The target, a carrier domain-containing protein from Bacillus, offers a mostly helical site where hydrocarbon side chains lie among polar and acidic ones. A binder must cover the greasy parts without leaving polar groups stranded away from water.

Target sequence: MSTLKTVKENLIQSVIASVLAVISEKGLKPVEELKIDGSPVEYAGDVGMFISALIELHDIFELNFEIDLNEVGTKFLTIESLVEYFMIRIVDEKI

Starting nanobody: EVQLVESGGGLVQAGGSLRLSCVASGITLSKYQNAWYRQPPGNERDWVATIVGDRRVYADSVKGRFTVSRDNAKNTLYLQMNSLEPEDTATYYCWDLRYLIWGQGTLVTVSS

A model of the two together, with the target as the first chain:
């Protein structure tokens, strides 16, 4: 088992990579066009595609989907906020 | 026991190629996220590549030269490294998100 710092760094990168990969596929945009401060809903194309991405990301991270679908459009204004949400959920569930 | 074992490292001349392997035991790699990281001598660990299902993403420094892949039947993660440069010299580690583990690493040395 490596140091806690290394685990956290690898985990952050893992979440970033997964979020970008899934959003990129849903919105048919190259990963390189996705910015950390950009809108994941816009990148996914629409709210429906974004919800689909959220469901898949919860499955990838082995998390129960607990997001209120009425709040989806206002809960994740940026890719950064989406990464932060998953980081918190993964730390709480796996640690 | 959950374990990742990297292999395939060695000494190669600039411009050469190597394929790294990471064999998993005690876990299944089939649909979860795996990655390669590297640590150059005396430097911090750098992210190299990630595979999520069938999706692949790469660090800018390796795009077009490295390819990550996974063989589910062999429960093995691969990193194909082409057009190697001295700056690619590092210990390479594979990473599994589900279990938050990596292996002992495999050393790649690229001579000029």
């Amino acid at each position: 088992m490596s140091t806690l710092k290394t685990v956290k760094e690898n985990l952050i990168q893992s979440v970033i990579a997964s979020v970008l990969a899934v959003i990129s596929e849903k919105g048919l945009k190259p990963v390189e066009e996705l910015k950390i401060d950009g809108s994941p809903v816009e990148y996914a194309g629409d709210v429906g595609m974004f919800i689909s991405a959220l469901i898949e990301l919860h499955d990838i991270f082995e998390l129960n989907f607990e997001i209120d679908l009425n709040e989806v459009g206002t809960k994740f204004l940026t890719i950064e906020s989406l990464v932060e949400y998953f980081m918190i959920r993964i730390v709480d569930e796996k640690i | 026991e959950v374990q990742l074992v990297e292999s395939g490292g060695g000494l190669v001349q600039a411009g050469g190629s190597l394929r790294l392997s990471c064999v998993a035991s005690g876990i299944t790699l089939s649909k979860y996220q795996n990655a390669w990281y590297r640590q150059p001598p005396g430097n911090e660990r750098d992210w190299v590549a990630t595979i999520v299902g069938d999706r692949r993403v790469y660090a800018d420094s390796v795009k077009g030269r490295f390819t990550v892949s996974r063989d589910n039947a062999k429960n093995t993660l691969y990193l194909q490294m082409n057009s190697l440069e001295p700056e690619d010299t590092a210990t390479y580690y594979c990473w599994d998100l589900r279990y938050l583990i990596w292996g002992q690493g495999t050393l790649v040395t690229v001579s000029s």

Residues are numbered sequentially along each chain, without an antibody numbering scheme. All structures are computed, and every binding outcome is judged from those models rather than measured. Each variant is built on and compared with the incumbent, the best design so far.

## Variant 1: position 52

Problem: Binder Val52, in CDR2, rests against target Ser18 and Ile60. If you tried V52T, what predicted outcome would you anticipate?

Solution: A large decline, with no reliable binding pose. Threonine keeps valine's shape but trades a methyl for a hydroxyl, which probably suits Ile60 poorly.

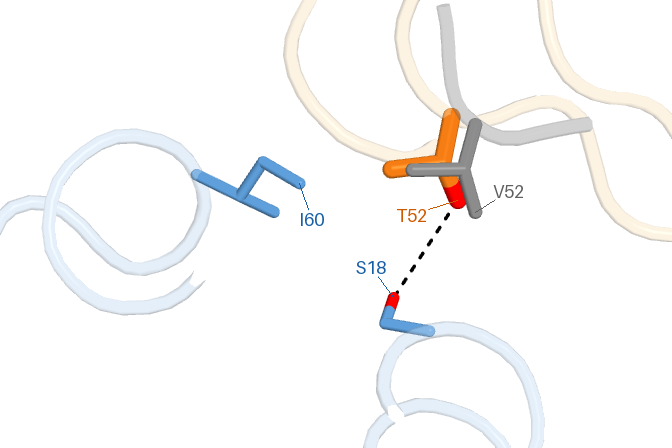
V52T near target Ser18 and Ile60, with the old side chain gray, the new one orange and target residues blue. The close-ups each come from a single predicted structure, whose polar contacts are dashed; the description keeps to bonds found in a majority of the models.

## Variant 2: position 100

Problem: Binder Leu100, in CDR3, contacts target Val7. If L100W were made, would you expect a stronger or weaker binder?

Solution: Much weaker, by prediction, and the model cannot place it with confidence. Tryptophan is also hydrophobic, but its broad, rigid ring may not fit where leucine does.

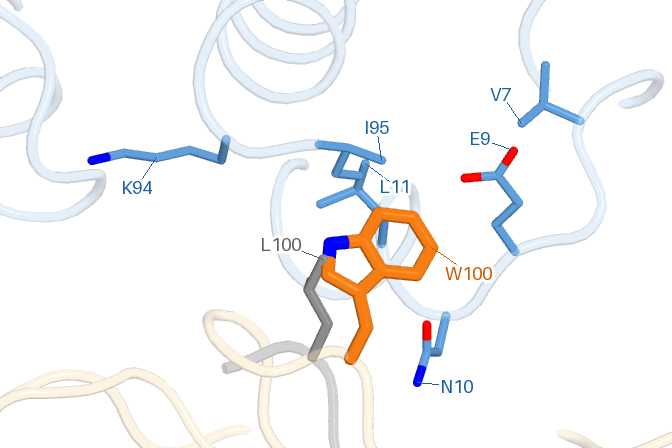
L100W with target Val7, Leu11 and Ile95.

## Variant 3: position 55

Problem: Binder Arg55, in CDR2, lies along target Ala21, Val22 and Glu25 and forms salt bridges with Glu25 and Glu56. Would R55Y strengthen the modelled grip?

Solution: No, it weakens it greatly, leaving no dependable pose. Tyrosine offers packing surface but no positive charge, which this acidic patch seems to need.

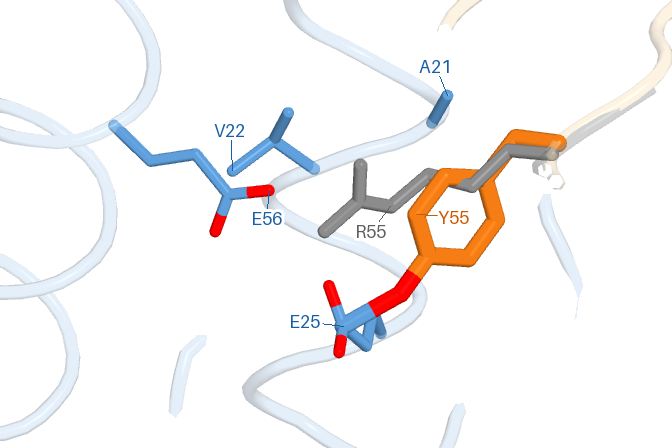
R55Y with target Ala21, Val22, Glu25 and Glu56.

## Variant 4: positions 53 and 97

Problem: Binder Gly53, in CDR2, has no steady target contact, while Leu97, in CDR3, touches target Ser14 and Phe61. What predicted outcome would you anticipate from G53R+L97M?

Solution: An improvement, and this becomes the incumbent. Arg53 forms salt bridges with target Glu56 and Asp59 and leans on Ile60. Met97 keeps leucine's contacts and also reaches Leu11, although binder Arg45 loses touch with target Thr6. Added charge pairing and a longer, flexible nonpolar chain could each help, but their contributions cannot be separated.

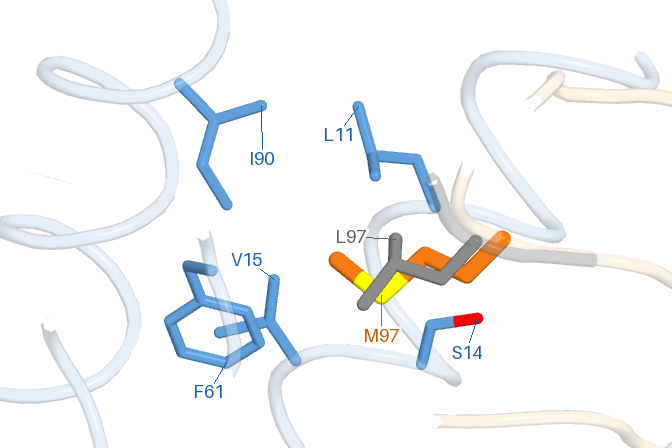
L97M with target Leu11, Ser14 and Phe61.

## Variant 5: position 100

Problem: In the incumbent, binder Leu100 sits against target Val7 and Ile95. With L100K, would you expect a stronger or weaker binder?

Solution: Far weaker in the prediction, with no trustworthy pose. Lysine brings a charge to nonpolar neighbours. Taken with the tryptophan result, this suggests a preference for a medium-sized aliphatic side chain.

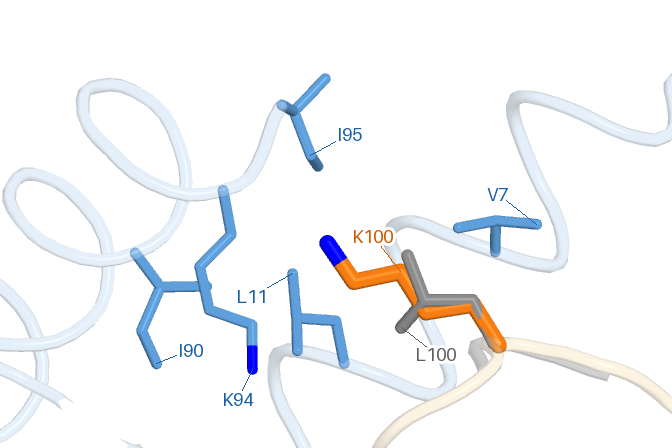
L100K laid onto the incumbent's pose, with target Val7, Leu11 and Ile95.

## Variant 6: positions 33, 52 and 97

Problem: Binder Gln33, in CDR1, hydrogen-bonds to target Ser14 and Ser18. Val52 contacts Ser18 and Ile60, and Met97 contacts Leu11, Ser14 and Phe61. Would Q33V+V52E+M97E strengthen the modelled grip?

Solution: No, it weakens it sharply, and no convincing complex emerges. Placing glutamates against hydrophobic patches on an already acidic target is a plausible cause, though no single substitution can be blamed.

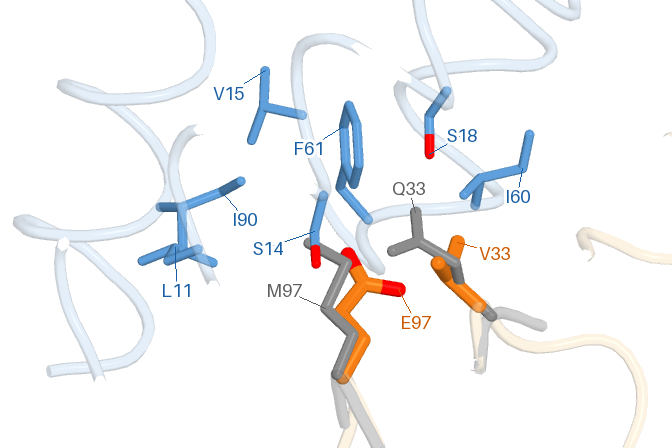
M97E and Q33V laid onto the incumbent's pose, with target Leu11, Ser14, Ser18 and Phe61.

## Variant 7: positions 52 and 55

Problem: Binder Val52 covers target Ser18 and Ile60, while Arg55 pairs with Glu25 and Glu56. If you tried V52A+R55Y, what would you expect the model to show?

Solution: A large decline in predicted binding, without a settled pose. Alanine offers less packing surface, but R55Y was very damaging alone, so this says little about V52A.

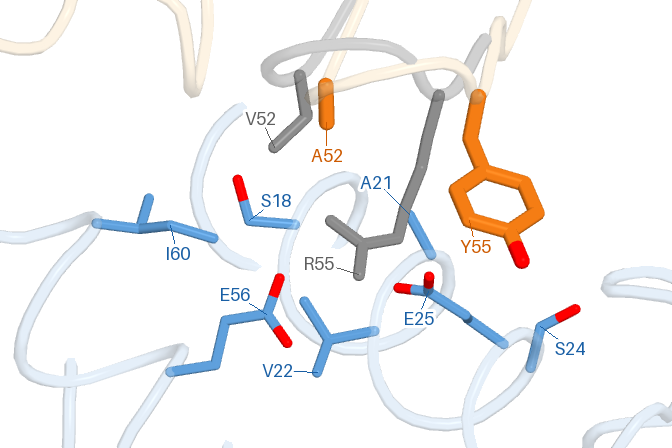
R55Y and V52A with target Ser18, Glu25, Glu56 and Ile60.

## Variant 8: position 33

Problem: Binder Gln33 lies against target Ser14, hydrogen-bonding to its backbone and side chain and to Ser18. If Q33V were made alone, would you expect a stronger or weaker binder?

Solution: Stronger, by prediction, making this the new incumbent. Val33 only grazes Ser14, Ser18 and Ile60, so the contacts do not explain the gain. Glutamine's hydrogen bonds may not have repaid the cost of taking its amide out of water. The glutamates now look the likelier culprits in variant 6.

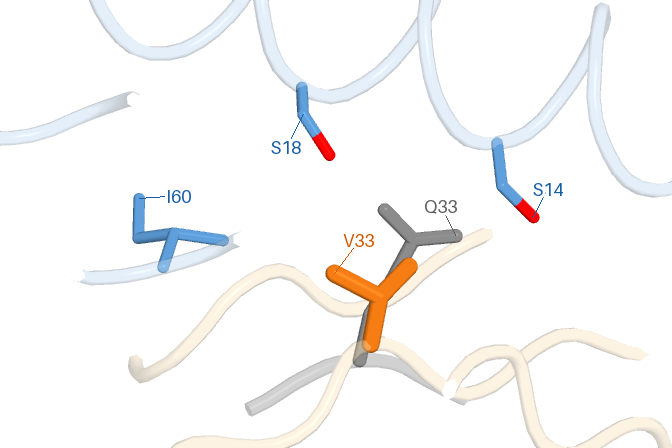
Q33V with target Ser14, Ser18 and Ile60.

## Variant 9: positions 53 and 55

Problem: Binder Arg53 pairs with target Glu56 and Asp59, and Arg55 with Glu25 and Glu56. Would R53N+R55H strengthen the modelled grip?

Solution: No, it weakens it severely, and the pose becomes uncertain. Asparagine is neutral, histidine mostly so, and both are shorter than arginine. Together they probably leave the acidic cluster without partners.

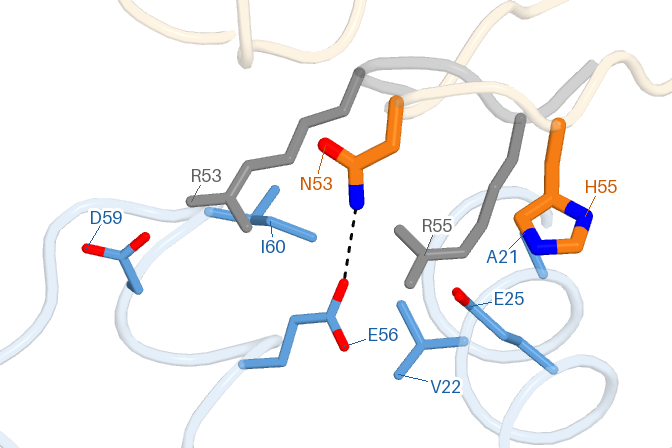
R55H and R53N with target Glu25, Glu56 and Asp59.

## Variant 10: positions 50, 55 and 98

Problem: Binder Thr50, in CDR2, touches target Ala17. Arg55 spans Ala21, Val22, Glu25 and Glu56, and Arg98, in CDR3, forms a salt bridge with Glu62. What predicted outcome would you anticipate from T50V+R55P+R98L?

Solution: A large decline. Val50 still touches Ala17, but Pro55 reaches only Ala21, and Leu98 meets Glu62 with no charge to offer. Binder Arg53 also loses its salt bridge to Glu56. The lost charge pairing is the likely cause, and proline may distort the loop as well.

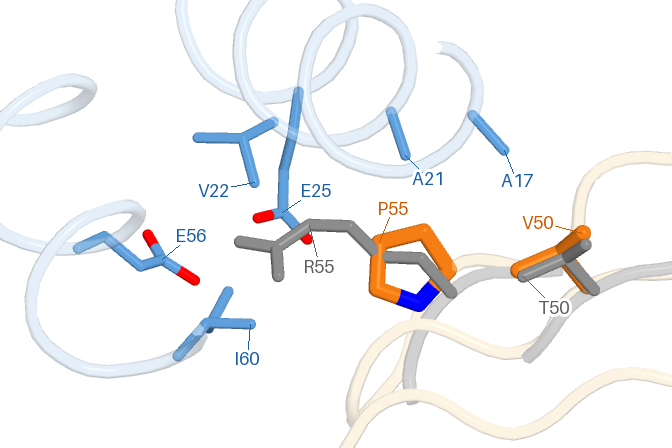
R55P and T50V with target Ala17, Ala21, Glu25 and Glu56.

## Variant 11: position 30

Problem: Binder Ser30, in CDR1, makes no lasting target contact. With S30A, would you expect a stronger or weaker binder?

Solution: Neither; predicted binding is comparable, and the incumbent stays. Ala30 is also clear of the target, so the hydroxyl seems dispensable. Elsewhere, binder Asp54 comes near the like-charged target Glu25, at no evident cost.

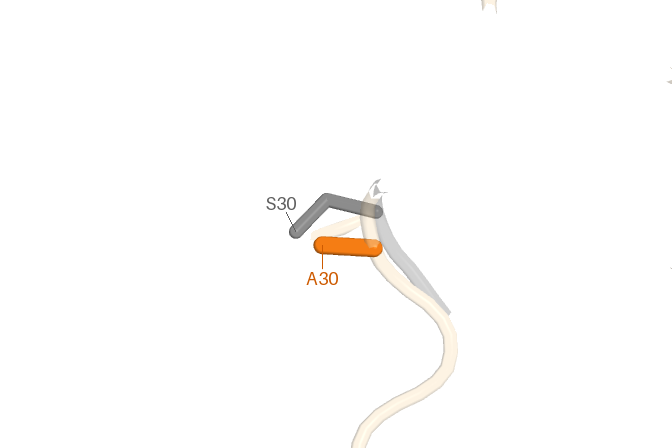
S30A, with no target residue close enough to draw.

## Variant 12: position 34

Problem: Binder Asn34, also in CDR1, has no regular partner on the target. Would N34L strengthen the modelled grip?

Solution: No, it stays roughly where it was, and the substitution is dropped. Leu34 makes no steady contact either. Binder Tyr32 gains contact with target Ile60 while Arg98 loses its packing against Glu62, shifts that may offset each other.

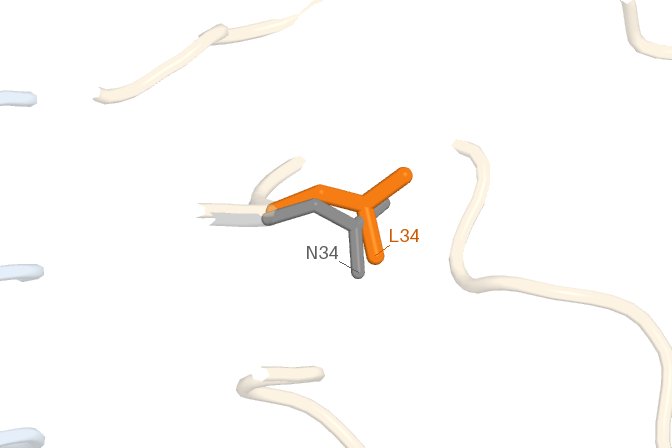
N34L, with no target residue near enough to show.

## Variant 13: positions 31, 32 and 98

Problem: In CDR1, binder Lys31 brushes target Asp59 and Ile60, and Tyr32 only skims Glu62. Arg98 lies against Glu62 and forms a salt bridge with it. If you tried K31R+Y32D+R98K, what predicted outcome would you anticipate?

Solution: An improvement, so these substitutions are carried forward. Lys98 keeps the Glu62 salt bridge, while Arg31 and Asp32 make no steady contact. Binder Val52 slips off Ile60, and Asp54 sits near target Glu25. These contacts do not account for the gain, and no one substitution can take the credit.

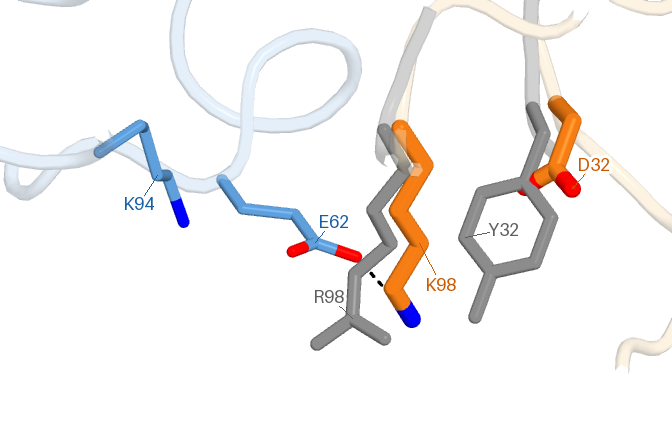
R98K and Y32D with target Glu62 and Lys94.

## Variant 14: positions 31, 53 and 95

Problem: Binder Arg31 stands clear of the target, and Arg53 engages Glu56, Asp59 and Ile60. Trp95, in CDR3, rests on Val7 and Asn10 and hydrogen-bonds to Ser14. With R31A+R53N+W95Y, would you expect a stronger or weaker binder?

Solution: Much weaker, as modelled, with no credible pose. Asparagine cannot form salt bridges, and tyrosine changes both the ring's size and its hydrogen-bond donor's position. Either could matter more than the change at 31, but none is tested alone.

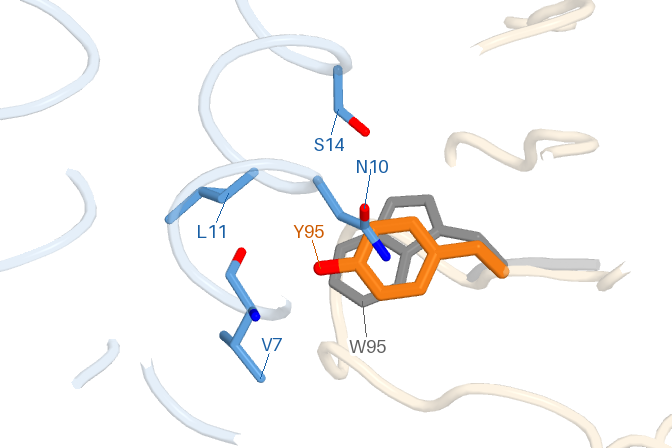
W95Y laid onto the incumbent's pose, with target Val7, Asn10 and Ser14.

## Variant 15: positions 31 and 52

Problem: Binder Val52 now nestles against target Ser18 and Ala21, while Arg31 has no steady partner. Would R31H+V52S strengthen the modelled grip?

Solution: No, it weakens it greatly, and the binder is not reliably placed. Serine is the likelier cause: like threonine, it puts a hydroxyl where valine offers only hydrocarbon. R31H may still contribute.

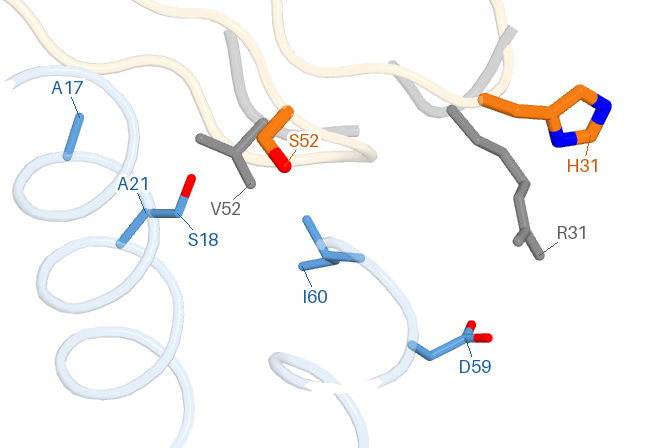
V52S and R31H laid onto the incumbent's pose, with target Ser18, Ala21 and Ile60.

## Variant 16: positions 31 and 50

Problem: Binder Thr50 sits against target Ala17, and Arg31 is out of steady contact. What predicted outcome would you anticipate from R31K+T50L?

Solution: A steep decline, again without a dependable pose. Earlier incumbents carried Lys31, so suspicion falls on leucine. Valine kept the Ala17 contact in variant 10, whereas this longer side chain may crowd the helix.

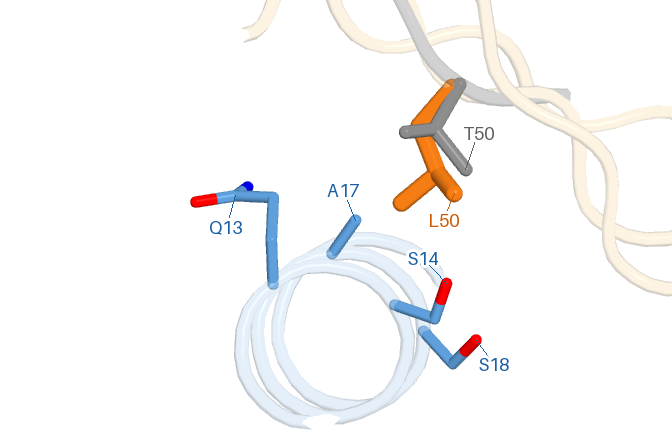
T50L laid onto the incumbent's pose, with target Gln13, Ser14, Ala17 and Ser18.

## Variant 17: position 29

Problem: Binder Leu29, in CDR1, has no consistent target contact. With L29I, would you expect a stronger or weaker binder?

Solution: Neither; the prediction is comparable, and the incumbent stands. Ile29 also stays off the target, so this change in branching probably leaves the interface undisturbed.

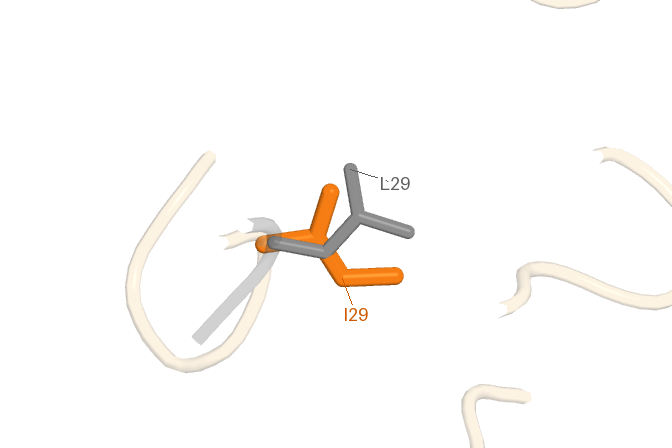
L29I, with no target residue within drawing range.

## What this target wants

The best design is variant 13, carrying K31R+Y32D+Q33V+G53R+L97M+R98K. Its predicted binding is far better than the starting nanobody's, and its modelled interface is confident.

Final sequence: EVQLVESGGGLVQAGGSLRLSCVASGITLSRDVNAWYRQPPGNERDWVATIVRDRRVYADSVKGRFTVSRDNAKNTLYLQMNSLEPEDTATYYCWDMKYLIWGQGTLVTVSS

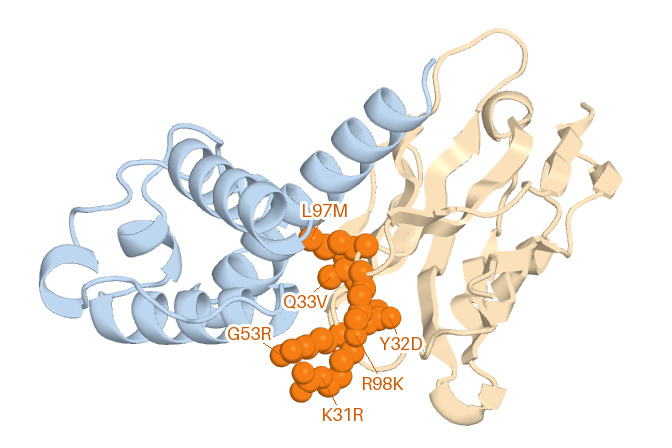
The final complex, with the target pale blue, the binder pale orange and side chains that differ from the start as orange spheres.

The predictions favor positive charges facing the target's acids: binder Arg53 and Arg55 at Glu25, Glu56 and Asp59, and Lys98 at Glu62. They also favor well-fitted nonpolar side chains: binder Val52 against Ser18 and Ala21, Met97 against Leu11 and Phe61, and Leu100 against Val7 and Ile95. Valine is preferred to glutamine at 33, and position 50 appears to need something small.

Binder Trp95 holds target Val7, Asn10 and Ser14. Framework residues Tyr37, Trp47 and Trp102 line the same helix, and Lys63 pairs with target Glu32, though their importance is untested. Binder positions 29, 30 and 34 tolerate the substitutions tried.

The predictions argue against polar groups at 52, a bulky ring or a charge at 100, and loss of the positive charge at 55. Less certainly, since these changes come only in combination, they discourage an acid at 97, leucine at 50, tyrosine at 95 and neutral replacements at 53 or 98.